The target is a protein from the yeast Kazachstania, similar to the U2B component of the U2 snRNP (Msl1) of Saccharomyces cerevisiae, a particle that takes part in pre-mRNA splicing. The binder is an antibody Fv, with a heavy chain (H:) and a light chain (L:).

Target sequence: MSEPEPCNTLHVAGIPDSISSDRARESLYLLFSTYGEVIDIKLNFRTFRHRAFVTMATVDSANLARIALDKQSFFNSPLNIRFSNSITNDI

Starting binder, heavy then light chain: VH: EVQLQQSGPELVKPGASVKISCKASGYSFSSLFINWVKQSHGKSLEWIGDIIPVIGLISYNQKFKARATLTVDKSSSTAYMELRSLTSEDSAVYYCVKREGPSSRGFLARVWGTGTTVTVSS VL: DIVMTQSPASLAVSLGQRATISCRASKSASKSGVSFIHWYQQKPGQPPKLLIYLASNLQSGVPVRFSGSGSGTDFTLNIHPVEEEDVATYYCQHQLRGKTTFGSGTKLEIK

Co-folded model of the target and the binder:
Amino acid sequence: MSEPEPCNTLHVAGIPDSISSDRARESLYLLFSTYGEVIDIKLNFRTFRHRAFVTMATVDSANLARIALDKQSFFNSPLNIRFSNSITNDI
Amino acid sequence: EVQLQQSGPELVKPGASVKISCKASGYSFSSLFINWVKQSHGKSLEWIGDIIPVIGLISYNQKFKARATLTVDKSSSTAYMELRSLTSEDSAVYYCVKREGPSSRGFLARVWGTGTTVTVSS
Amino acid sequence: DIVMTQSPASLAVSLGQRATISCRASKSASKSGVSFIHWYQQKPGQPPKLLIYLASNLQSGVPVRFSGSGSGTDFTLNIHPVEEEDVATYYCQHQLRGKTTFGSGTKLEIK
Repeated sequence: MSEPEPCNTLHVAGIPDSISSDRARESLYLLFSTYGEVIDIKLNFRTFRHRAFVTMATVDSANLARIALDKQSFFNSPLNIRFSNSITNDI
Repeated sequence: EVQLQQSGPELVKPGASVKISCKASGYSFSSLFINWVKQSHGKSLEWIGDIIPVIGLISYNQKFKARATLTVDKSSSTAYMELRSLTSEDSAVYYCVKREGPSSRGFLARVWGTGTTVTVSS
Repeated sequence: DIVMTQSPASLAVSLGQRATISCRASKSASKSGVSFIHWYQQKPGQPPKLLIYLASNLQSGVPVRFSGSGSGTDFTLNIHPVEEEDVATYYCQHQLRGKTTFGSGTKLEIK
């Protein structure tokens, strides 16, 4: 089982249905900003329900956020966070 | 130099409750990541709980869970910690602690409140 | 939950010498090469002040005579050389996913 290579974009799963995409985006921005500068947050509840892509300014800040926030409760749902692999290339 | 302003000293009787306020000056309430910490007279620090409204999180140390309630009032940018069924063991200084974002102060910076002394006397 | 065991409870050190303070976690405080251990200094009548974050990173404005090291379950704060202004109580802290645990503290005095 291979893990994605470190990069500055994180795949974030575990976002509950109970909140709007605007609320999720705002809350993810504020949460991840504790670990570094957030450049972009992509949500697509049509294609990637309960998932988001969070891009940090540096790989180091993305790695810190991934380690610190994996399994963090987010509106009563644990986040699952990993480095993005091929998904950001499809944009 | 900005500090979290906490409510003043409390002198209360055993069995009563206390509600301590912690007001953030100059900060947006939407970024409040607040820890509450107890320090018994010159002794170790004990975590009471966290309140992080932007992710719907309230988390308690099991020691305090039955007697503590953490709340926020968004309109006044104020966090509250209520502690019930007080005993002499609850006499302590209570701190609120805000976690800063990384932009100006480095990672994981902390702003500590001024402290609220609670004295429980018979 | 993680338990932090801090030693010694008190420490007396001559000016100019090295003070070494230990903190041990009941289970690993490190994850993928990151250690979620922080060190604080507290002087009487003041709230704690952050010295070292993530085990070994010096907080802005803290003198370089403070340093931190360790990984896994064993962590160390070093003060070298010790100066009179370093008389204080020192705490280690583990914090991850909104859970926080403090060590019991080490009181540093000058011999």

Residues are numbered sequentially along each chain as shown, not by an antibody scheme. Poses and rankings alike are computed, inferred from how a structure prediction model judges each interface; nothing here is measured.

In the starting design, the heavy chain covers the target helix that holds Leu30, Leu31 and Thr34, and the loop after it. H:Phe33 (CDR-H1) lies on Leu31 and Thr34. In CDR-H2, H:Val54 touches Leu30 and its backbone hydrogen-bonds to Ser27, while H:Ile55 sits against Leu31, Gln72 and Phe74 and pairs backbone to backbone with Phe75. In CDR-H3, H:Pro102 meets Ser33 and Thr34, and H:Phe107 and H:Leu108 meet Tyr35. The light chain covers a second helix: L:Lys31, L:Ser32, L:Val34 and L:Phe36 (CDR-L1) and L:Leu54 (CDR-L2) gather around Leu64, Ile67 and Ala68. In CDR-L3, L:Leu96 touches Ala68, and L:Arg97 lies along Lys71, its side chain hydrogen-bonded to the backbone of Asp70. Each candidate below alters the best design so far, and its changes are carried forward only if it is predicted to do better.

With H:I55L and L:L96W, the binder likely ranks far below the best design so far. H:Ile55 fills a greasy spot between Leu31 and Phe74, and L:Leu96 rests on Ala68; with both replaced, the model no longer settles on a reliable pose. Tryptophan is much bulkier than leucine and may be too large beside Ala68, but the two changes cannot be separated.

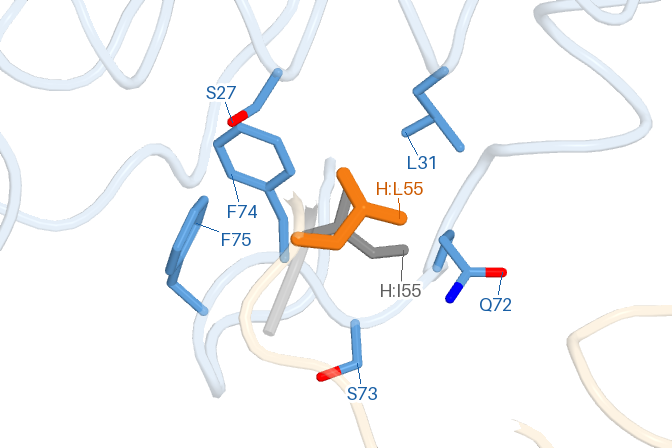
H:I55L, with the old side chain in gray, the new one in orange and target residues in blue, including Leu31, Gln72, Phe74 and Phe75. Each close-up shows one of several predicted models, with close polar atoms joined by dashes; some don't hold up in repeat predictions, and the text doesn't count them.

H:F33L and L:L54Q vs. the best design so far (predicted binding): a large advantage to the best design so far. H:Phe33 covers Leu31 and Thr34, and L:Leu54 covers Leu64. Neither replacement is placed with confidence. Glutamine puts a polar group against the nonpolar Leu64, which probably costs something, as may losing the aromatic ring at H:33.

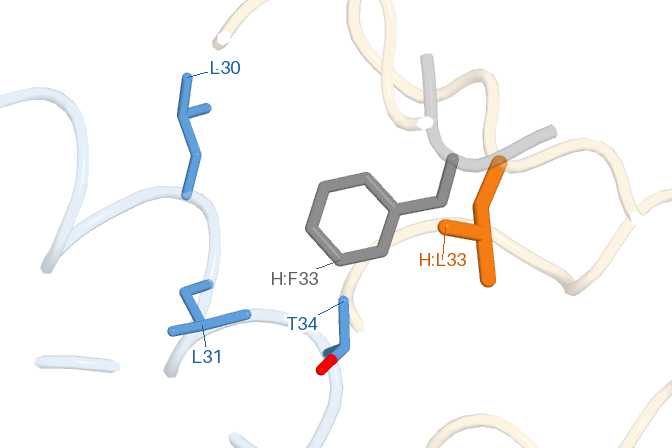
H:F33L beside target residues Leu30, Leu31 and Thr34.

Given H:G56D, H:L108F and L:L54D, the variant is expected to fall far short of the best design so far in binding the target. H:Gly56 only grazes Phe75, H:Leu108 lies on Tyr35 and L:Leu54 on Leu64. The predicted arrangement becomes unreliable at all three. The likeliest trouble is charge, since two aspartates now face nonpolar target side chains; the effect of H:L108F cannot be read from this set.

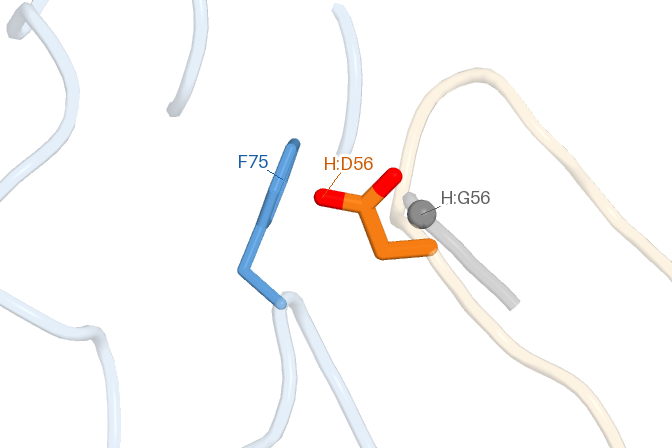
H:G56D beside target residue Phe75.

If H:P53A and H:P102D were made, binding of this binder to the target would probably be compromised. H:Pro53 has only a marginal contact with Arg23, whereas H:Pro102 rests on Ser33 and Thr34. Both replacements lose lasting contact with the target. Aspartate is charged and probably prefers water to this packed position.

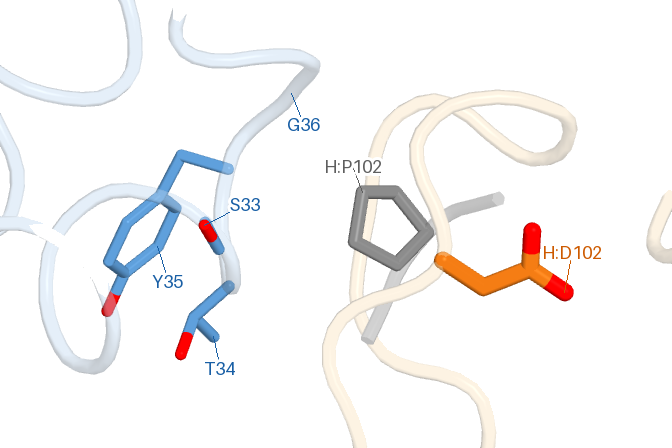
H:P102D beside target residues Ser33, Thr34, Tyr35 and Gly36.

With H:L108N, L:F36I and L:L54S in place, the target is engaged far worse than by the best design so far, according to the model. These positions cover Tyr35, the Ile67 and Ala68 pair, and Leu64, respectively. No trustworthy placement emerges for the new side chains. Two of them are polar and the third gives up an aromatic ring, so the nonpolar cover over both helices is probably thinner.

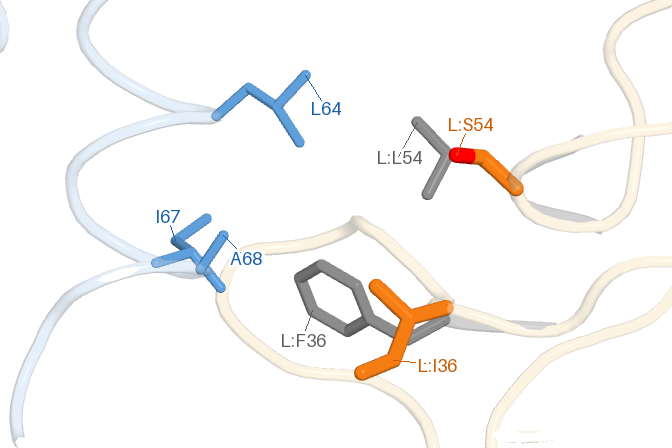
L:F36I and L:L54S, laid onto the earlier design's pose, beside target residues Leu64, Ile67 and Ala68.

Flagging H:V54F and L:G98S: probably tighter than the best design so far. H:Val54 touches Leu30; H:Phe54 touches both Leu30 and Leu31 and keeps the backbone hydrogen bond to Ser27. H:Phe33 gives up its contact with Leu31 in exchange. L:98 merely brushes Gln72 before and after. The larger nonpolar ring at H:54 is the likelier source of the gain, though the two changes are not tested apart. Both are carried forward.

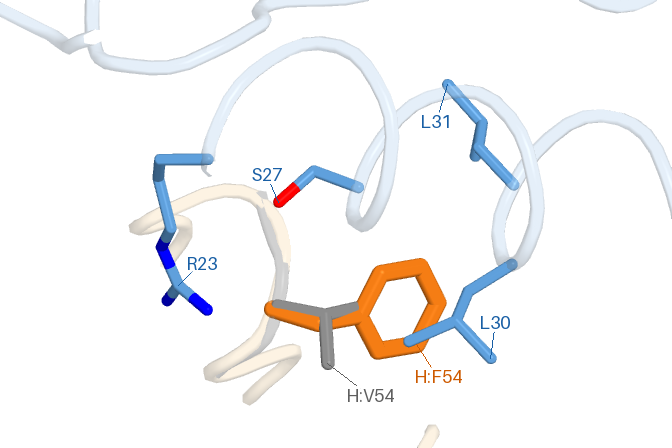
H:V54F beside target residues Arg23, Ser27, Leu30 and Leu31.

With H:F54W and H:P102V, the binder likely ranks far below the best design so far. H:Trp54 keeps the Ser27 hydrogen bond and Leu30 but loses Leu31. H:Pro102, which now lies on Thr34 and Gly36, becomes a valine that touches Tyr35 and Gly36 and gains a backbone-to-backbone hydrogen bond with Ser33. Tryptophan may simply be too big for the space phenylalanine fills; the contacts alone do not account for so large a drop.

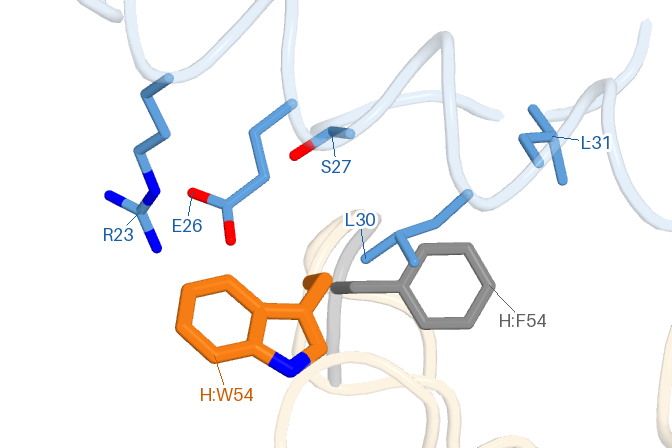
H:F54W beside target residues Arg23, Glu26, Ser27, Leu30 and Leu31.

H:F54S, H:R99S and L:K31V vs. the best design so far (predicted binding): a large advantage to the best design so far. H:Phe54 holds Leu30 and Leu31, H:Arg99 packs on and hydrogen-bonds to Tyr35, and L:Lys31 lies on Ile67. With all three replaced, the model cannot commit to a binding mode. Two small serines probably cover much less of the target than the large side chains they replace.

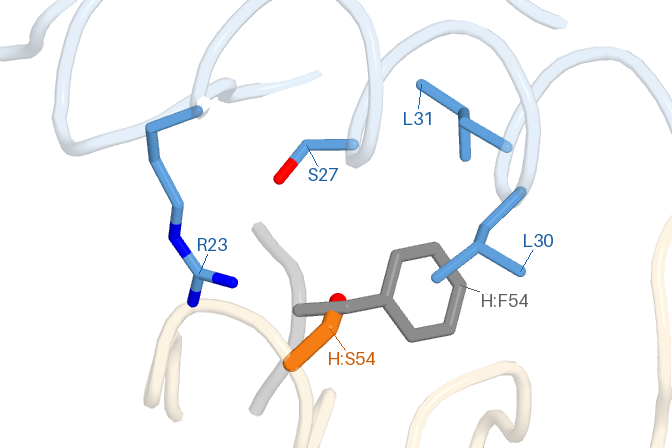
H:F54S, laid onto the earlier design's pose, beside target residues Arg23, Ser27, Leu30 and Leu31.

Given H:F54L and H:I55V, the variant is expected to fall far short of the best design so far in binding the target. H:Leu54 touches Glu26 and Leu30 but loses Leu31 and the hydrogen bond to Ser27. H:Val55 touches only Ser27, where H:Ile55 had Leu31, Gln72, Phe74 and the backbone pairing with Phe75. Both new side chains are smaller, and the loop seems to have lost its seat.

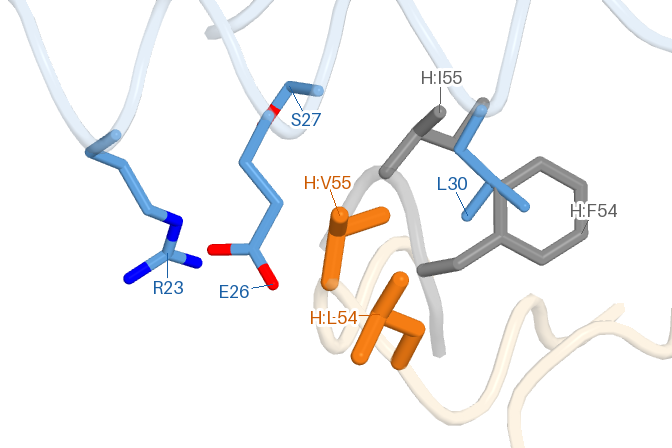
H:I55V and H:F54L, with the old binder laid onto the new pose, beside target residues Arg23, Glu26, Ser27 and Leu30.

If H:F54L and H:F107P were made, binding of this binder to the target would probably be compromised. This time H:Leu54 keeps Ser27, Leu30 and Leu31, and H:Phe33 gains Leu31 and Thr34. H:Phe107, which lies on Tyr35 and Leu64, becomes a proline on Thr34 and Tyr35. Losing Leu64 is the one visible cost, and the contacts do not clearly explain the result.

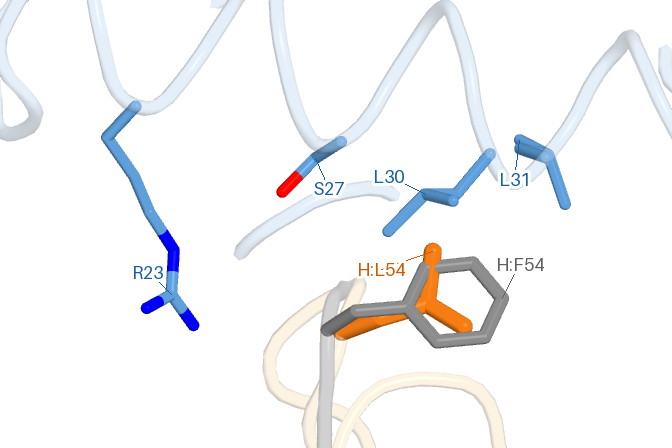
H:F54L beside target residues Arg23, Ser27, Leu30 and Leu31.

With L:K31S, L:F36N and L:R97E in place, the target is engaged far worse than by the best design so far, in the model's estimate. L:Lys31 and L:Phe36 cover Ile67, the latter also Ala68, while L:Arg97 bonds to the backbone of Asp70 and lies on Lys71 and Gln72. The new residues have no dependable position. Glutamate reverses the charge next to the acidic Asp70, a plausible part of the loss.

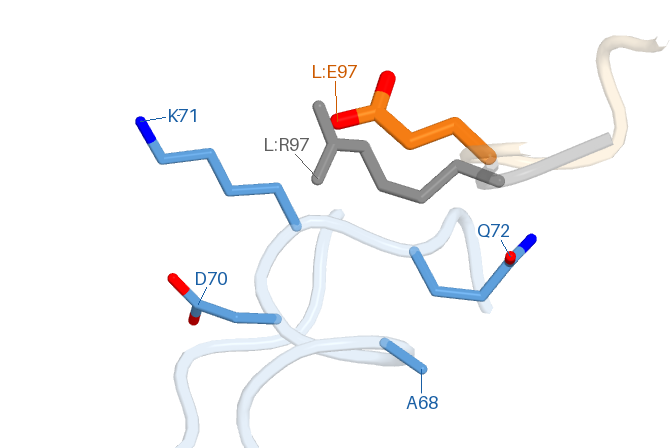
L:R97E, laid onto the earlier design's pose, beside target residues Ala68, Asp70, Lys71 and Gln72.

Flagging H:S30I and L:L54K: probably much looser than the best design so far. H:Ser30 has only slight contact with Leu30, but L:Leu54 sits squarely on Leu64. Neither new side chain is confidently modelled. A lysine's charge is a poor match for a leucine, which may explain part of the drop.

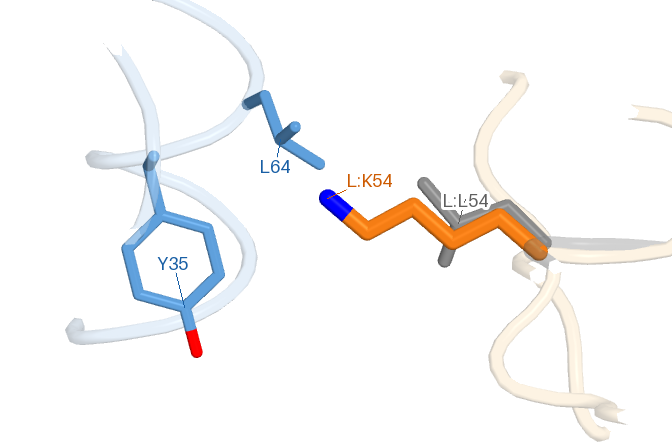
L:L54K, laid onto the earlier design's pose, beside target residues Tyr35 and Leu64.

With H:F107P, H:L108F and L:L96F, the binder likely ranks above the best design so far. H:Pro107 keeps Tyr35 but drops Leu64, which L:Phe36 now reaches. H:Leu108 had been grazing Thr34 and Tyr35; H:Phe108 lies firmly on Tyr35. L:Phe96 stays peripheral, near Ile67 and Ala68. H:Phe33 regains Thr34 and H:Pro102 meets Ser33, while L:Arg97 leaves Gln72. An aromatic ring against Tyr35 is a reasonable source of the gain, though the three changes come together. All are carried forward.

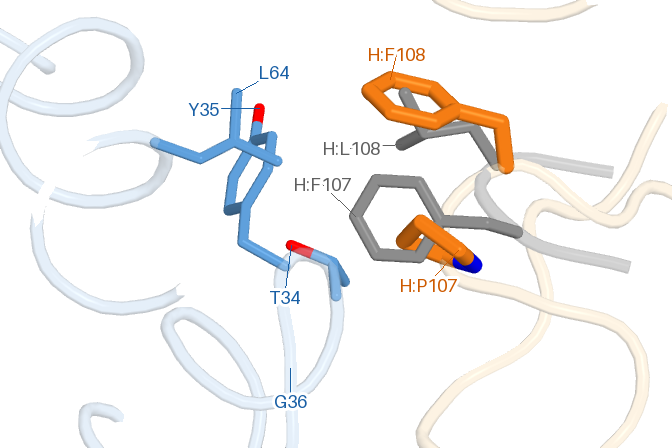
H:F107P and H:L108F beside target residues Thr34, Tyr35, Gly36 and Leu64.

H:G101P and H:P102A vs. the best design so far (predicted binding): advantage to the variant. H:Pro101 stays at the margin, near Ser33 and Thr34. H:Pro102 touched Ser33; H:Ala102 pairs with it backbone to backbone and also lies on Tyr35 and Gly36. A small residue may let the loop come close here. The valine tried earlier made the same hydrogen bond in a losing pair, so that bond is not enough by itself. Both changes are carried forward.

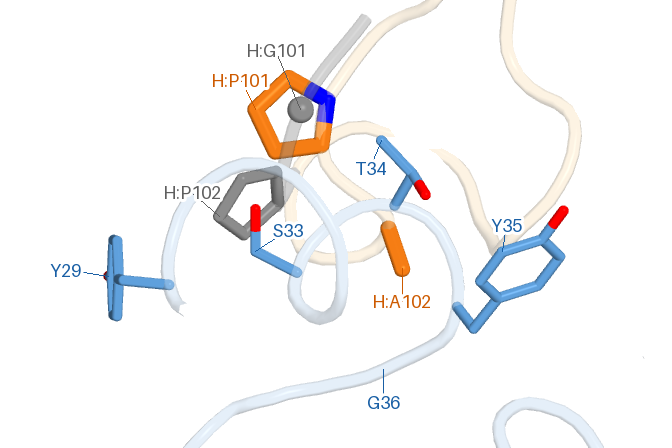
H:P102A and H:G101P beside target residues Tyr29, Ser33, Thr34, Tyr35 and Gly36.

Given H:F54A and H:G56N, the variant is expected to roughly equal the best design so far in binding the target. H:Ala54 keeps Ser27 and Leu30 but loses Leu31. H:Asn56 now packs on Phe75, where glycine only skimmed Phe75 and Asn76, and H:Phe33 picks up Leu30 and Leu31. These gains may offset the smaller side chain at H:54. The changes are not carried forward.

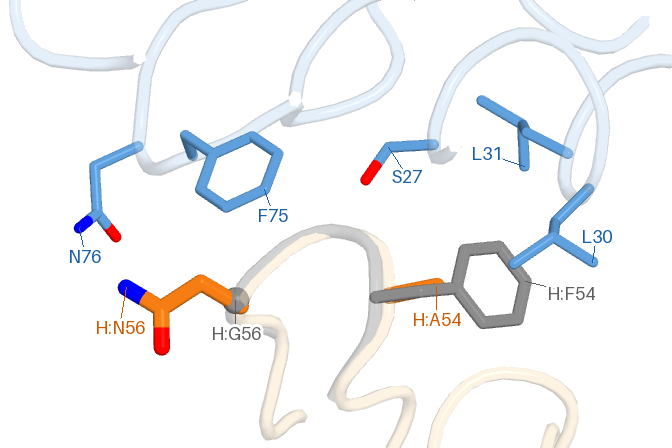
H:F54A and H:G56N beside target residues Ser27, Leu30, Leu31, Phe75 and Asn76.

The overall best is therefore the design with H:V54F, H:G101P, H:P102A, H:F107P, H:L108F, L:L96F and L:G98S, predicted to rank far above the start.

Final binder, heavy then light chain: VH: EVQLQQSGPELVKPGASVKISCKASGYSFSSLFINWVKQSHGKSLEWIGDIIPFIGLISYNQKFKARATLTVDKSSSTAYMELRSLTSEDSAVYYCVKREPASSRGPFARVWGTGTTVTVSS VL: DIVMTQSPASLAVSLGQRATISCRASKSASKSGVSFIHWYQQKPGQPPKLLIYLASNLQSGVPVRFSGSGSGTDFTLNIHPVEEEDVATYYCQHQFRSKTTFGSGTKLEIK

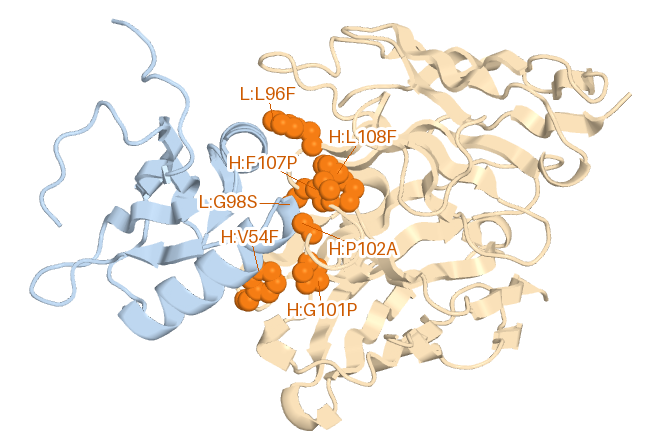
The whole final complex, with the target in pale blue, the binder in pale orange and the side chains that differ from the start as orange spheres.

For this target, the predictions favor a largely nonpolar binder surface over two helices, with a few hydrogen bonds at its edges. On the heavy chain, H:Ile55 is worth keeping between Leu31, Gln72 and Phe74, since both leucine and valine appear only in losing sets. H:Phe33 is best left aromatic, on thinner evidence. H:54 suits phenylalanine, with its backbone bonded to Ser27; leucine, serine and tryptophan fall in losing sets, yet alanine paired with H:G56N holds level, so the ring is not strictly required. Around Tyr35, phenylalanine at H:108 and alanine at H:102 belong to winning sets, while aspartate at H:102 is best avoided. Proline at H:107 appears in both a losing and a winning set, so it depends on its partners.

On the light chain, L:54 wants a nonpolar side chain on Leu64: glutamine, aspartate, serine and lysine all sit in losing sets. L:Phe36 belongs over Ile67 and Ala68, and L:Arg97 beside Asp70 and Lys71. At L:96, phenylalanine is tolerated in a winning set, whereas tryptophan appears in a losing one. Since every candidate combines changes, these are leanings for each position, not isolated effects.